Editing a nanobody against a HEAT repeat protein from Rickettsia asembonensis

The target, a HEAT repeat domain-containing protein or one domain of it: MIMSEEEHKNHPDIIDLPEWERTFYYLIYVGRYEDYDYAIDYLTKNLRNPEELIQAGAIEAISLLVNRFYNIKEDLILPLLLKNLKSTNEKILNVTLETLGDIAHYVPRLKRKICLAHYLLKVFQNIL

The starting nanobody, numbered sequentially rather than by an antibody scheme: QVQLVESGGGLVQAGGSLRLSCAASGFIFRTNNMYWYRQAPGKEREWVAAIVDELDIRRYADSVKGRFTISRDNAKNTVYLQMNSLKPEDTAVYYCNVLLPEGNTIRRRYWGQGTQVTVSA

Co-folded model of the target and the binder:
Amino acid sequence: MIMSEEEHKNHPDIIDLPEWERTFYYLIYVGRYEDYDYAIDYLTKNLRNPEELIQAGAIEAISLLVNRFYNIKEDLILPLLLKNLKSTNEKILNVTLETLGDIAHYVPRLKRKICLAHYLLKVFQNIL
Amino acid sequence: QVQLVESGGGLVQAGGSLRLSCAASGFIFRTNNMYWYRQAPGKEREWVAAIVDELDIRRYADSVKGRFTISRDNAKNTVYLQMNSLKPEDTAVYYCNVLLPEGNTIRRRYWGQGTQVTVSA
Repeated sequence: MIMSEEEHKNHPDIIDLPEWERTFYYLIYVGRYEDYDYAIDYLTKNLRNPEELIQAGAIEAISLLVNRFYNIKEDLILPLLLKNLKSTNEKILNVTLETLGDIAHYVPRLKRKICLAHYLLKVFQNIL
Repeated sequence: QVQLVESGGGLVQAGGSLRLSCAASGFIFRTNNMYWYRQAPGKEREWVAAIVDELDIRRYADSVKGRFTISRDNAKNTVYLQMNSLKPEDTAVYYCNVLLPEGNTIRRRYWGQGTQVTVSA
């Protein structure tokens, strides 16, 4: 049974949590249970959320979605994730690396592209 | 068993400062989110601050941003709330708590007994 965002965030079990944390739990719910198109749209809108904990939740939820569907809209999602490889925010970098690893594992056709992007970043960092 | 013991409350004049402490035991302290909530007389308990993840990412309610600081000492299993520029509306019982995993998606909140903070005009 699929809950709306409002229904999920106002659930008695989590209603007393801060807004960012209720949003985090809904992001995880979206990755685990929502249909693919809704999930892609909702998670993409949050991959640049100014609240880093919500952004991290969206990135983690991409991993959950990939584990279910073995696919992503990579033209939309990958540029947003790969940009994070330059991040100085340790939480965002760590969750991005984990999620990229999961994408490479579950969607092998993307592994070479992900590894190449990571290699090129390391080359640019060493020049500087 | 999970145990949380707050201390450091008291009576203070408006504009003053207090530091609350919460000694924790019975769970892995460093990797779990810790929270401060408060409850004023006749009101619902409300969230005040959180310290999140082993990276100690800090978040605050709008009403306390810039005045309160949450921190923790992992060696002492203690979370702190530094409260500066206190106002009469900060008067409340302050509670620390932790939200721990219980089963797959269910989490259980554990509360301390609270410590009274009273801010006089």

All structures and changes in binding were computed predictions, and none was checked by experiment.

1. The first trial put asparagine in place of Gly103, arginine in place of Asn104 and alanine in place of Arg108, all in the binder's CDR3. Against the reference (the best design so far, here the starting one), the variant roughly tied on predicted affinity. None of these positions held a steady target contact before or after, and the edits were not kept.

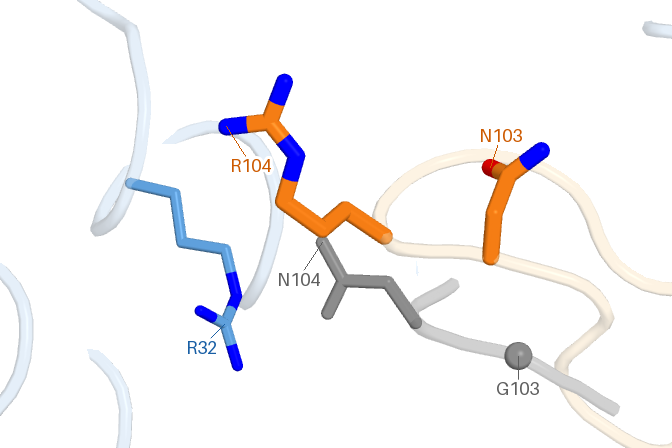
Arginine in place of Asn104 and asparagine in place of Gly103, with the target's Arg32; old side chains are gray, new ones orange and target residues blue. In every panel, a dashed line is a polar contact in that particular model; only those that persist from model to model count as bonds in the text.

2. With threonine in place of Ile28 in CDR1, the binder kept about the same predicted affinity. Neither side chain made lasting contact with the target, which probably explains why a smaller, more polar residue mattered so little. The reference stood.

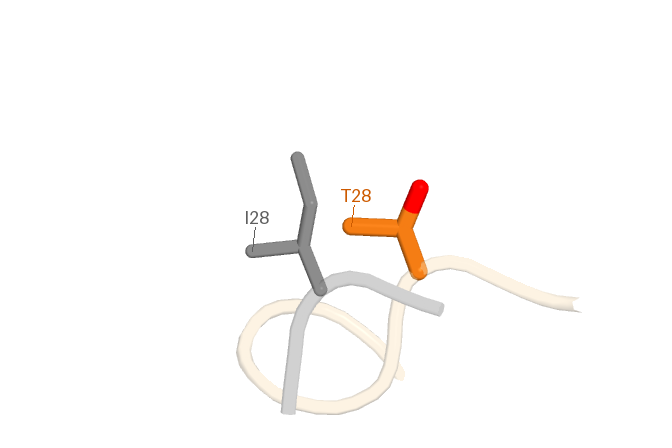
Threonine in place of the binder's Ile28, with no target residue close enough to draw.

3. Glycine in place of Ala50 in CDR2 produced much weaker predicted binding. The alanine had only grazed the target's Trp20, and the variant could not be placed reliably on the target. So slight a contact hardly explains the loss, though glycine may have loosened the backbone. Alanine stayed.

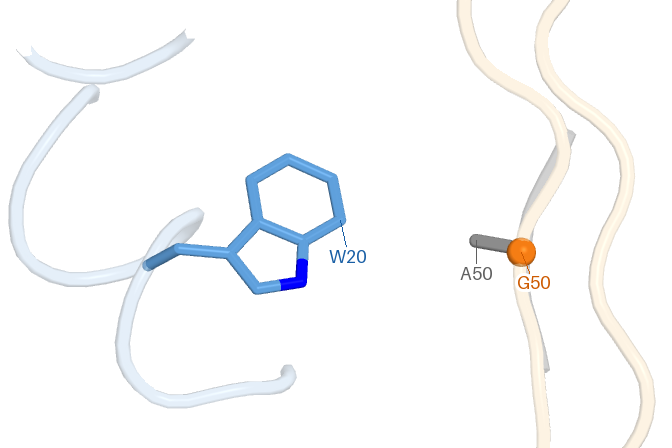
Glycine in place of Ala50, overlaid on the earlier pose, with the target's Trp20.

4. Swapped into the reference, lysine in place of Tyr35 in CDR1 severely impaired predicted binding. The tyrosine had both hydrogen-bonded to the target's Glu21 and rested against it, whereas the variant had no dependable pose. Lysine offered a complementary charge, but its flexible chain was apparently no substitute for a rigid ring and hydroxyl. The edit was dropped.

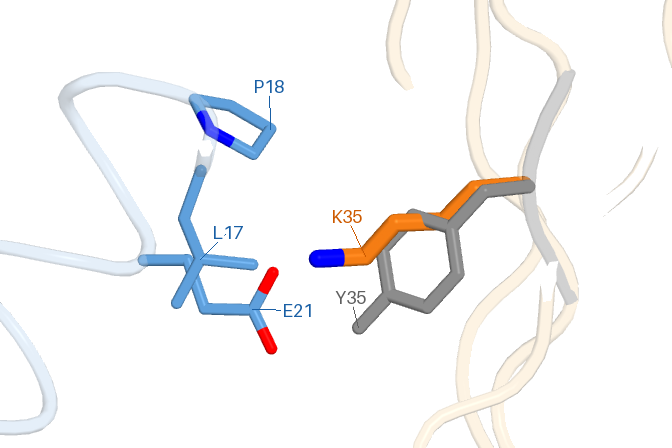
Lysine in place of Tyr35, overlaid on the earlier pose, with the target's Leu17, Pro18 and Glu21.

5. With tyrosine in place of Arg109 in CDR3, the variant beat the reference on predicted affinity. The arginine had formed a salt bridge with the target's Asp16. Tyrosine instead hydrogen-bonded to the target backbone from Asp13 through Asp16 and lay against Asp13, Ile14, Asp16 and Leu17, while the binder's Ala50 settled onto the target's Trp20. This broader fit to an exposed loop plausibly outweighed the lost charge pair, and the variant became the reference.

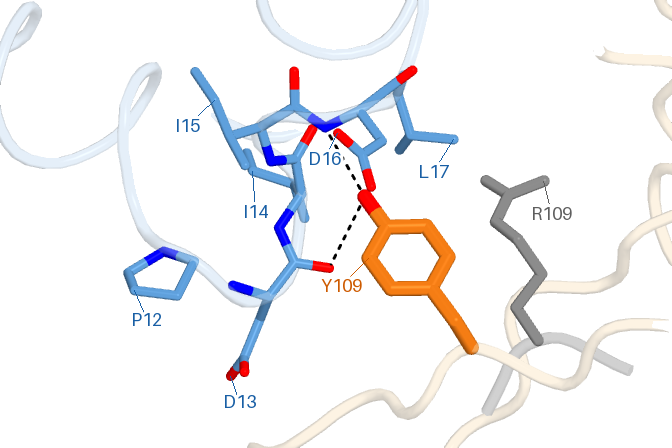
Tyrosine in place of Arg109, with target residues Pro12 through Leu17.

6. With valine in place of Ala50, the binder lost predicted affinity. Alanine had sat against the target's Trp20, but the larger valine scarcely reached it. Together with the glycine result, this suggested that a methyl group suited the site and a branched side chain disturbed the fit. Alanine was retained.

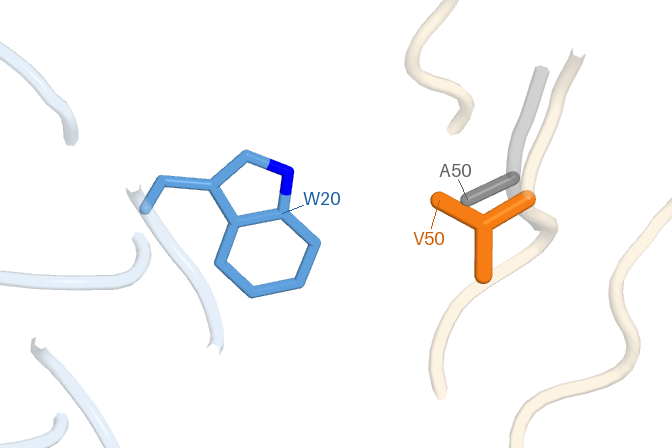
Valine in place of Ala50, with the target's Trp20.

7. Aspartate in place of Glu54 in CDR2 gave far weaker predicted binding. The glutamate had no steady target contact, yet shortening it left the variant without a credible pose. The contacts did not explain this, and the reference was unchanged.

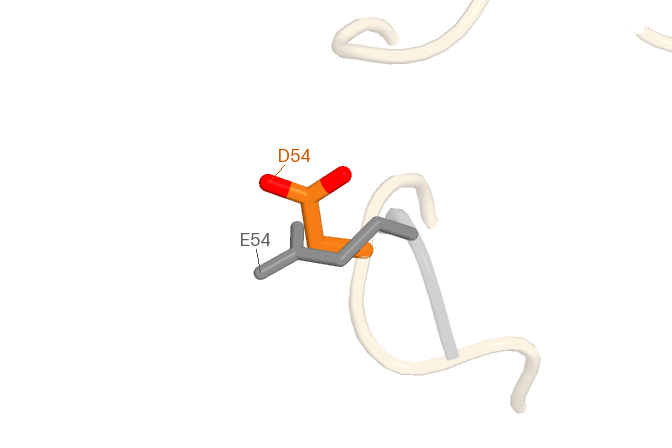
Aspartate in place of Glu54, overlaid on the earlier pose, with no target residue close enough to draw.

8. Introduced together, aspartate in place of Glu54, threonine in place of Pro101 and arginine in place of Tyr109 boosted predicted binding. Asp54 made no steady contact, and Thr101 merely brushed the target's Tyr25. The restored Arg109 gave up tyrosine's backbone hydrogen bonds but paired with the target's Asp16 and leaned on Leu17. Elsewhere in CDR3, Leu99 gained contact with the target's Tyr25, Asn104 met Phe24, and the Gly103 backbone hydrogen-bonded to Arg32. The binder's Ala50 and Arg107 lost their packing on the target's Trp20 and Tyr25, respectively. Removing proline may have let CDR3 settle differently, but no single edit could be credited. All three passed into the new reference, including the aspartate that had fared badly alone.

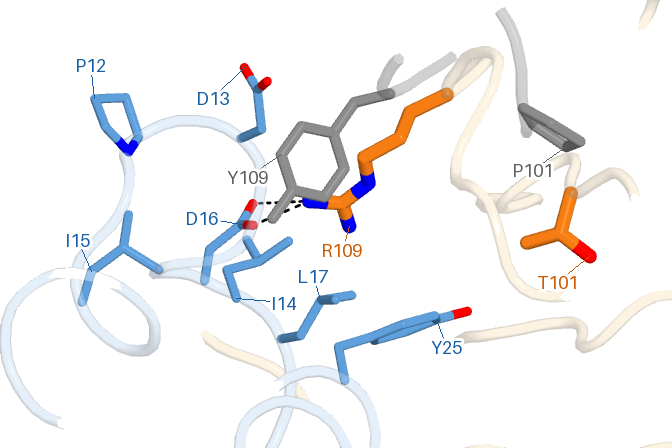
Arginine in place of Tyr109 and threonine in place of Pro101, with target residues Pro12 through Leu17 and Tyr25.

9. With glutamine in place of Arg109, the variant fell far behind the reference on predicted affinity. Arginine had engaged the target's Asp16 and Leu17, and without it no convincing pose emerged. Glutamine has neither arginine's charge nor tyrosine's ring, so it presumably could hold this loop in neither way. Arginine stayed.

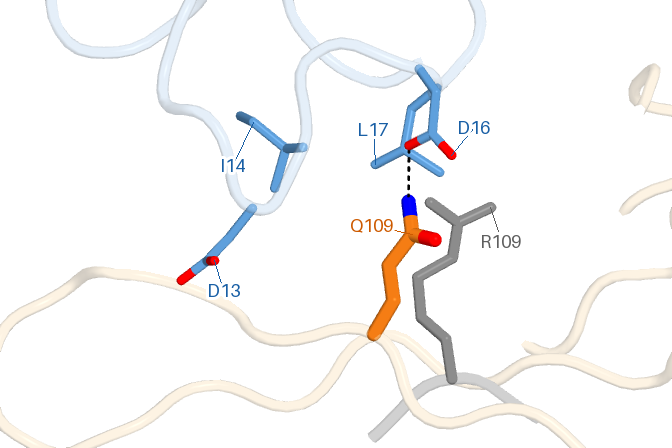
Glutamine in place of Arg109, with the target's Asp13, Ile14, Asp16 and Leu17.

10. With aspartate in place of Tyr35, lysine in place of Arg59 and isoleucine in place of Thr101, the binder lost predicted affinity. Asp35 put a negative charge beside the target's Glu21, where tyrosine had made a hydrogen bond. Lys59 in CDR2 still touched the target's Trp20 but lacked arginine's packing on Leu53 and salt bridges to Glu51 and Glu52. The pose shifted, and the binder's Asp53 and Leu55 lost their hold on the target's Lys91. New contacts, including Ile101 against the target's Tyr25 and Tyr33 and the binder's Asn33 against Phe24 and Tyr25, apparently did not compensate. The edits could not be judged separately, and none was kept.

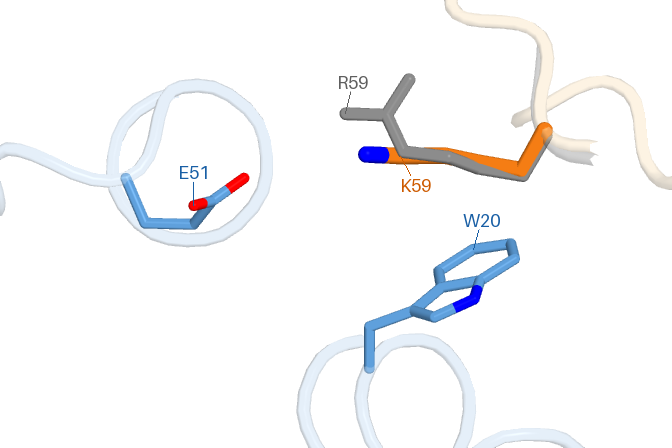
Lysine in place of Arg59, with the old binder overlaid on the new pose and the target's Trp20 and Glu51.

11. Tyrosine in place of Asp53, aspartate in place of Gly103 and glutamine in place of Asn104 produced much weaker predicted binding. No reliable pose was found. In the reference, Asp53 had paired with the target's Lys91, the Gly103 backbone had bonded to Arg32, and Asn104 had rested on the target's Phe24 and Ile28 while hydrogen-bonding to Glu60. Positions 103 and 104, free in the first trial, now lay in the interface, but any of the edits could have been responsible. All were discarded.

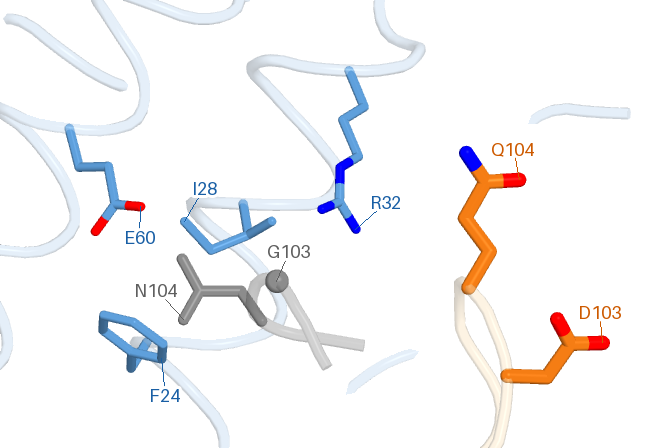
Glutamine in place of Asn104 and aspartate in place of Gly103, overlaid on the earlier pose, with the target's Phe24, Ile28, Arg32 and Glu60.

12. Swapped in alone, histidine in place of Arg59 sharply impaired predicted binding. Arginine had lain along the target's Trp20 and Leu53 and formed salt bridges with Glu51 and Glu52; the variant had no trustworthy pose. Shorter and mostly uncharged, histidine probably could not serve both the hydrophobic patch and the acids. The reference stood.

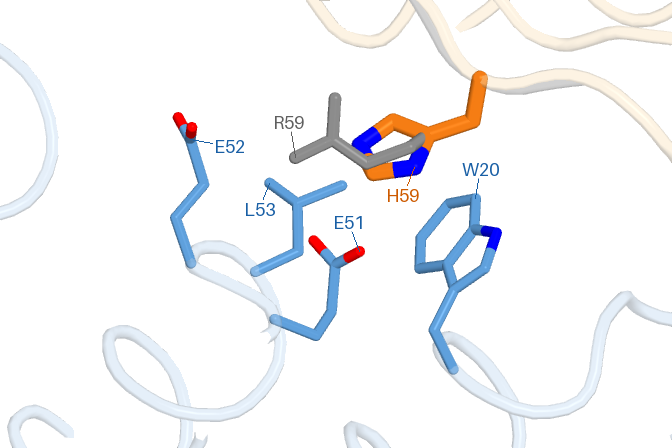
Histidine in place of Arg59, overlaid on the earlier pose, with the target's Trp20, Glu51, Glu52 and Leu53.

13. With arginine in place of Leu99, isoleucine in place of Thr105 and glutamine in place of Arg109, the variant lost heavily to the reference on predicted affinity. The pose moved, and Arg99 lay against the target's Glu98, whereas leucine had covered Leu17 and Tyr25. Ile105 could not reproduce threonine's hydrogen bond to the target's Arg32, Gln109 held no steady contact, and the binder's Tyr37 lost its packing on Asp16. Gln109 had been very costly alone, so the part played by the other edits was unclear. None was carried forward.

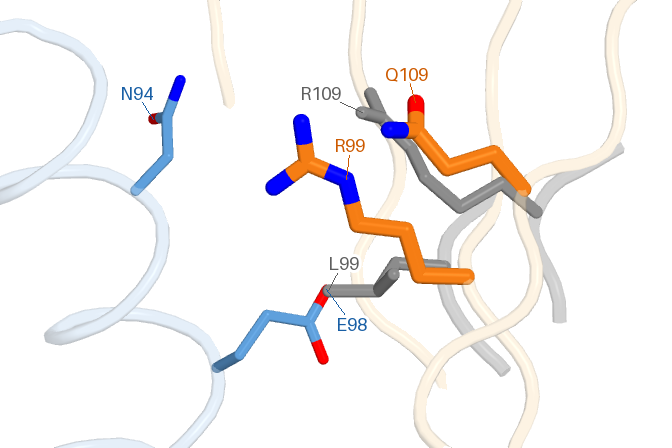
Arginine in place of Leu99 and glutamine in place of Arg109, with the old binder overlaid on the new pose and the target's Asn94 and Glu98.

14. With serine in place of Thr105, the binder lost much of its predicted affinity. Serine kept a hydroxyl but only skimmed the target's Arg32, to which threonine had hydrogen-bonded. Although the binder's Ala50 regained the target's Trp20, Leu99 left Leu17, and Asn104 left the target's Phe24 and Ile28. Threonine's methyl group may have oriented the hydroxyl and steadied the loop. Threonine was kept.

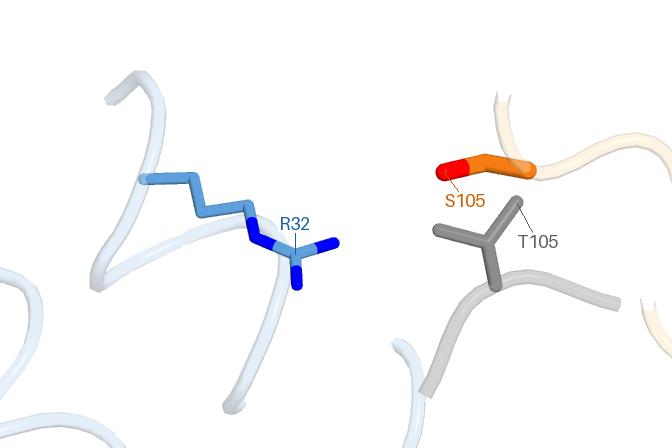
Serine in place of Thr105, with the target's Arg32.

15. Tyrosine in place of Thr101 gave far weaker predicted binding. Threonine had been in only marginal contact with the target's Tyr25, and the variant found no dependable pose. A bulky ring may have been incompatible with the shape of CDR3, though the contacts did not establish this. The edit was dropped.

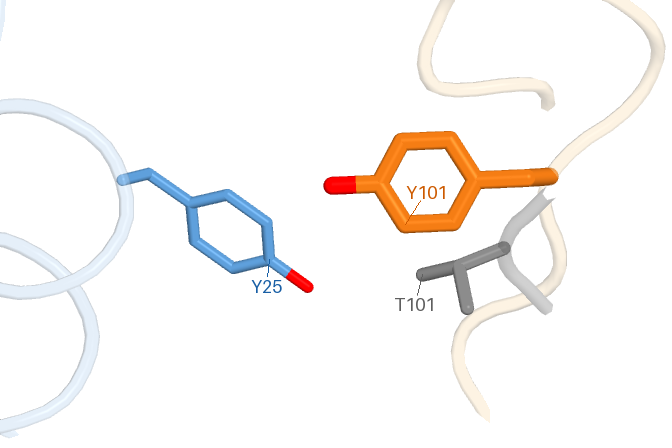
Tyrosine in place of Thr101, overlaid on the earlier pose, with the target's Tyr25.

16. Introduced into the reference, methionine in place of Ile106 greatly impaired predicted binding. Isoleucine had pressed on the target's Tyr25, while methionine made no lasting contact. The binder's Arg107 moved onto Tyr25, but Gly103 lost its bond to the target's Arg32, and Asn104 came away from the target's Phe24 and Ile28. The stiffer, branched isoleucine seemed to brace this part of CDR3, and it stayed.

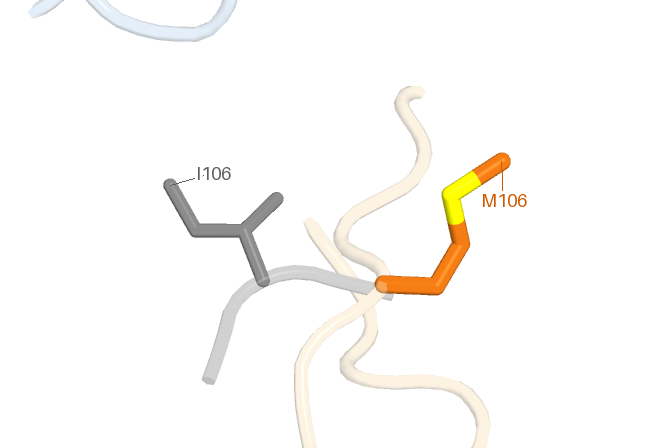
Methionine in place of Ile106, with the old binder overlaid on the new pose and no target residue close enough to draw.

17. With glutamate in place of Ile57 in CDR2, the variant trailed the reference badly on predicted affinity. Isoleucine had nestled against the target's Leu53 and Lys91, and the variant could not be placed with confidence. Glutamate might have paired with that lysine, but it removed hydrophobic surface and brought a negative charge near the target's Glu52, both likely liabilities. The reference stood.

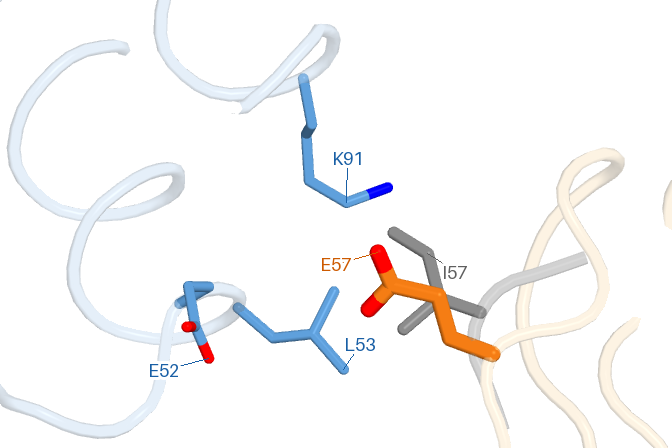
Glutamate in place of Ile57, with the target's Glu52, Leu53 and Lys91.

18. With glycine in place of Asn104, isoleucine in place of Thr105 and glutamine in place of Arg109, the binder suffered a large predicted loss of affinity. No convincing pose remained. The edits removed side chains that had hydrogen-bonded to the target's Glu60 and Arg32 and paired with Asp16. Gln109 could again have sufficed to cause the loss, and none of the edits was kept.

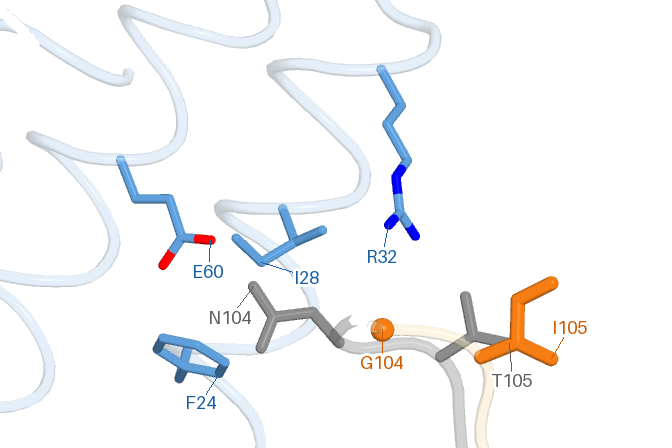
Glycine in place of Asn104 and isoleucine in place of Thr105, overlaid on the earlier pose, with the target's Phe24, Ile28, Arg32 and Glu60.

The best design was that of trial 8, which differed from the start only by aspartate in place of Glu54 and threonine in place of Pro101. Its predicted binding was far better than the start's, with moderate confidence in the modelled interface.

Its sequence: QVQLVESGGGLVQAGGSLRLSCAASGFIFRTNNMYWYRQAPGKEREWVAAIVDDLDIRRYADSVKGRFTISRDNAKNTVYLQMNSLKPEDTAVYYCNVLLTEGNTIRRRYWGQGTQVTVSA

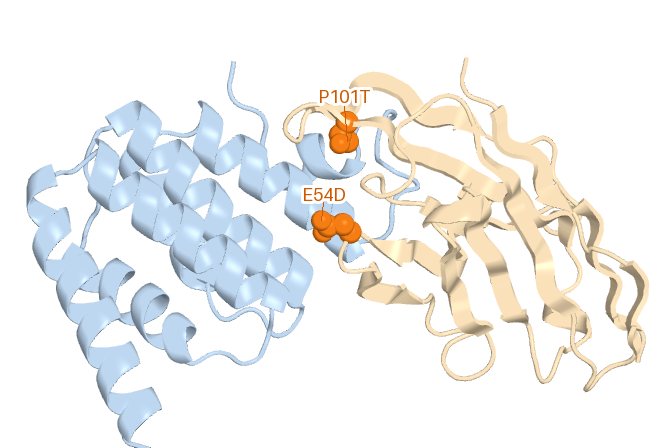
The final complex, with the target pale blue, the binder pale orange and the side chains that differ from the start as orange spheres.

Against this target, the predictions favored a binder that combined hydrophobic packing with well-placed polar groups. In CDR2, they favored Arg59 for the target's Trp20, Leu53, Glu51 and Glu52, hydrophobic Ile57 for Leu53 and Lys91, and a small alanine at position 50. The binder's Tyr35 supplied a ring and hydroxyl to the target's Glu21. Its Asp53 paired with the target's Lys91, while Val52, Leu55 and the framework's Tyr37 and Trp47 added contacts, though none of these was tested alone.

In CDR3, the predictions favored branched Thr105 and Ile106 for the target's Arg32 and Tyr25, with the binder's Leu99, Gly103 and Asn104 completing that surface. Position 109 was served by arginine or, in an earlier background, tyrosine against the target's loop around Asp16. The predictions disfavored glutamine at binder position 109, tyrosine at 101, lysine at 35, histidine at 59 and added acids near the target's glutamates. Even conservative edits at 105 and 106 were costly in the models, and Asp54 was favored only in combination with other edits.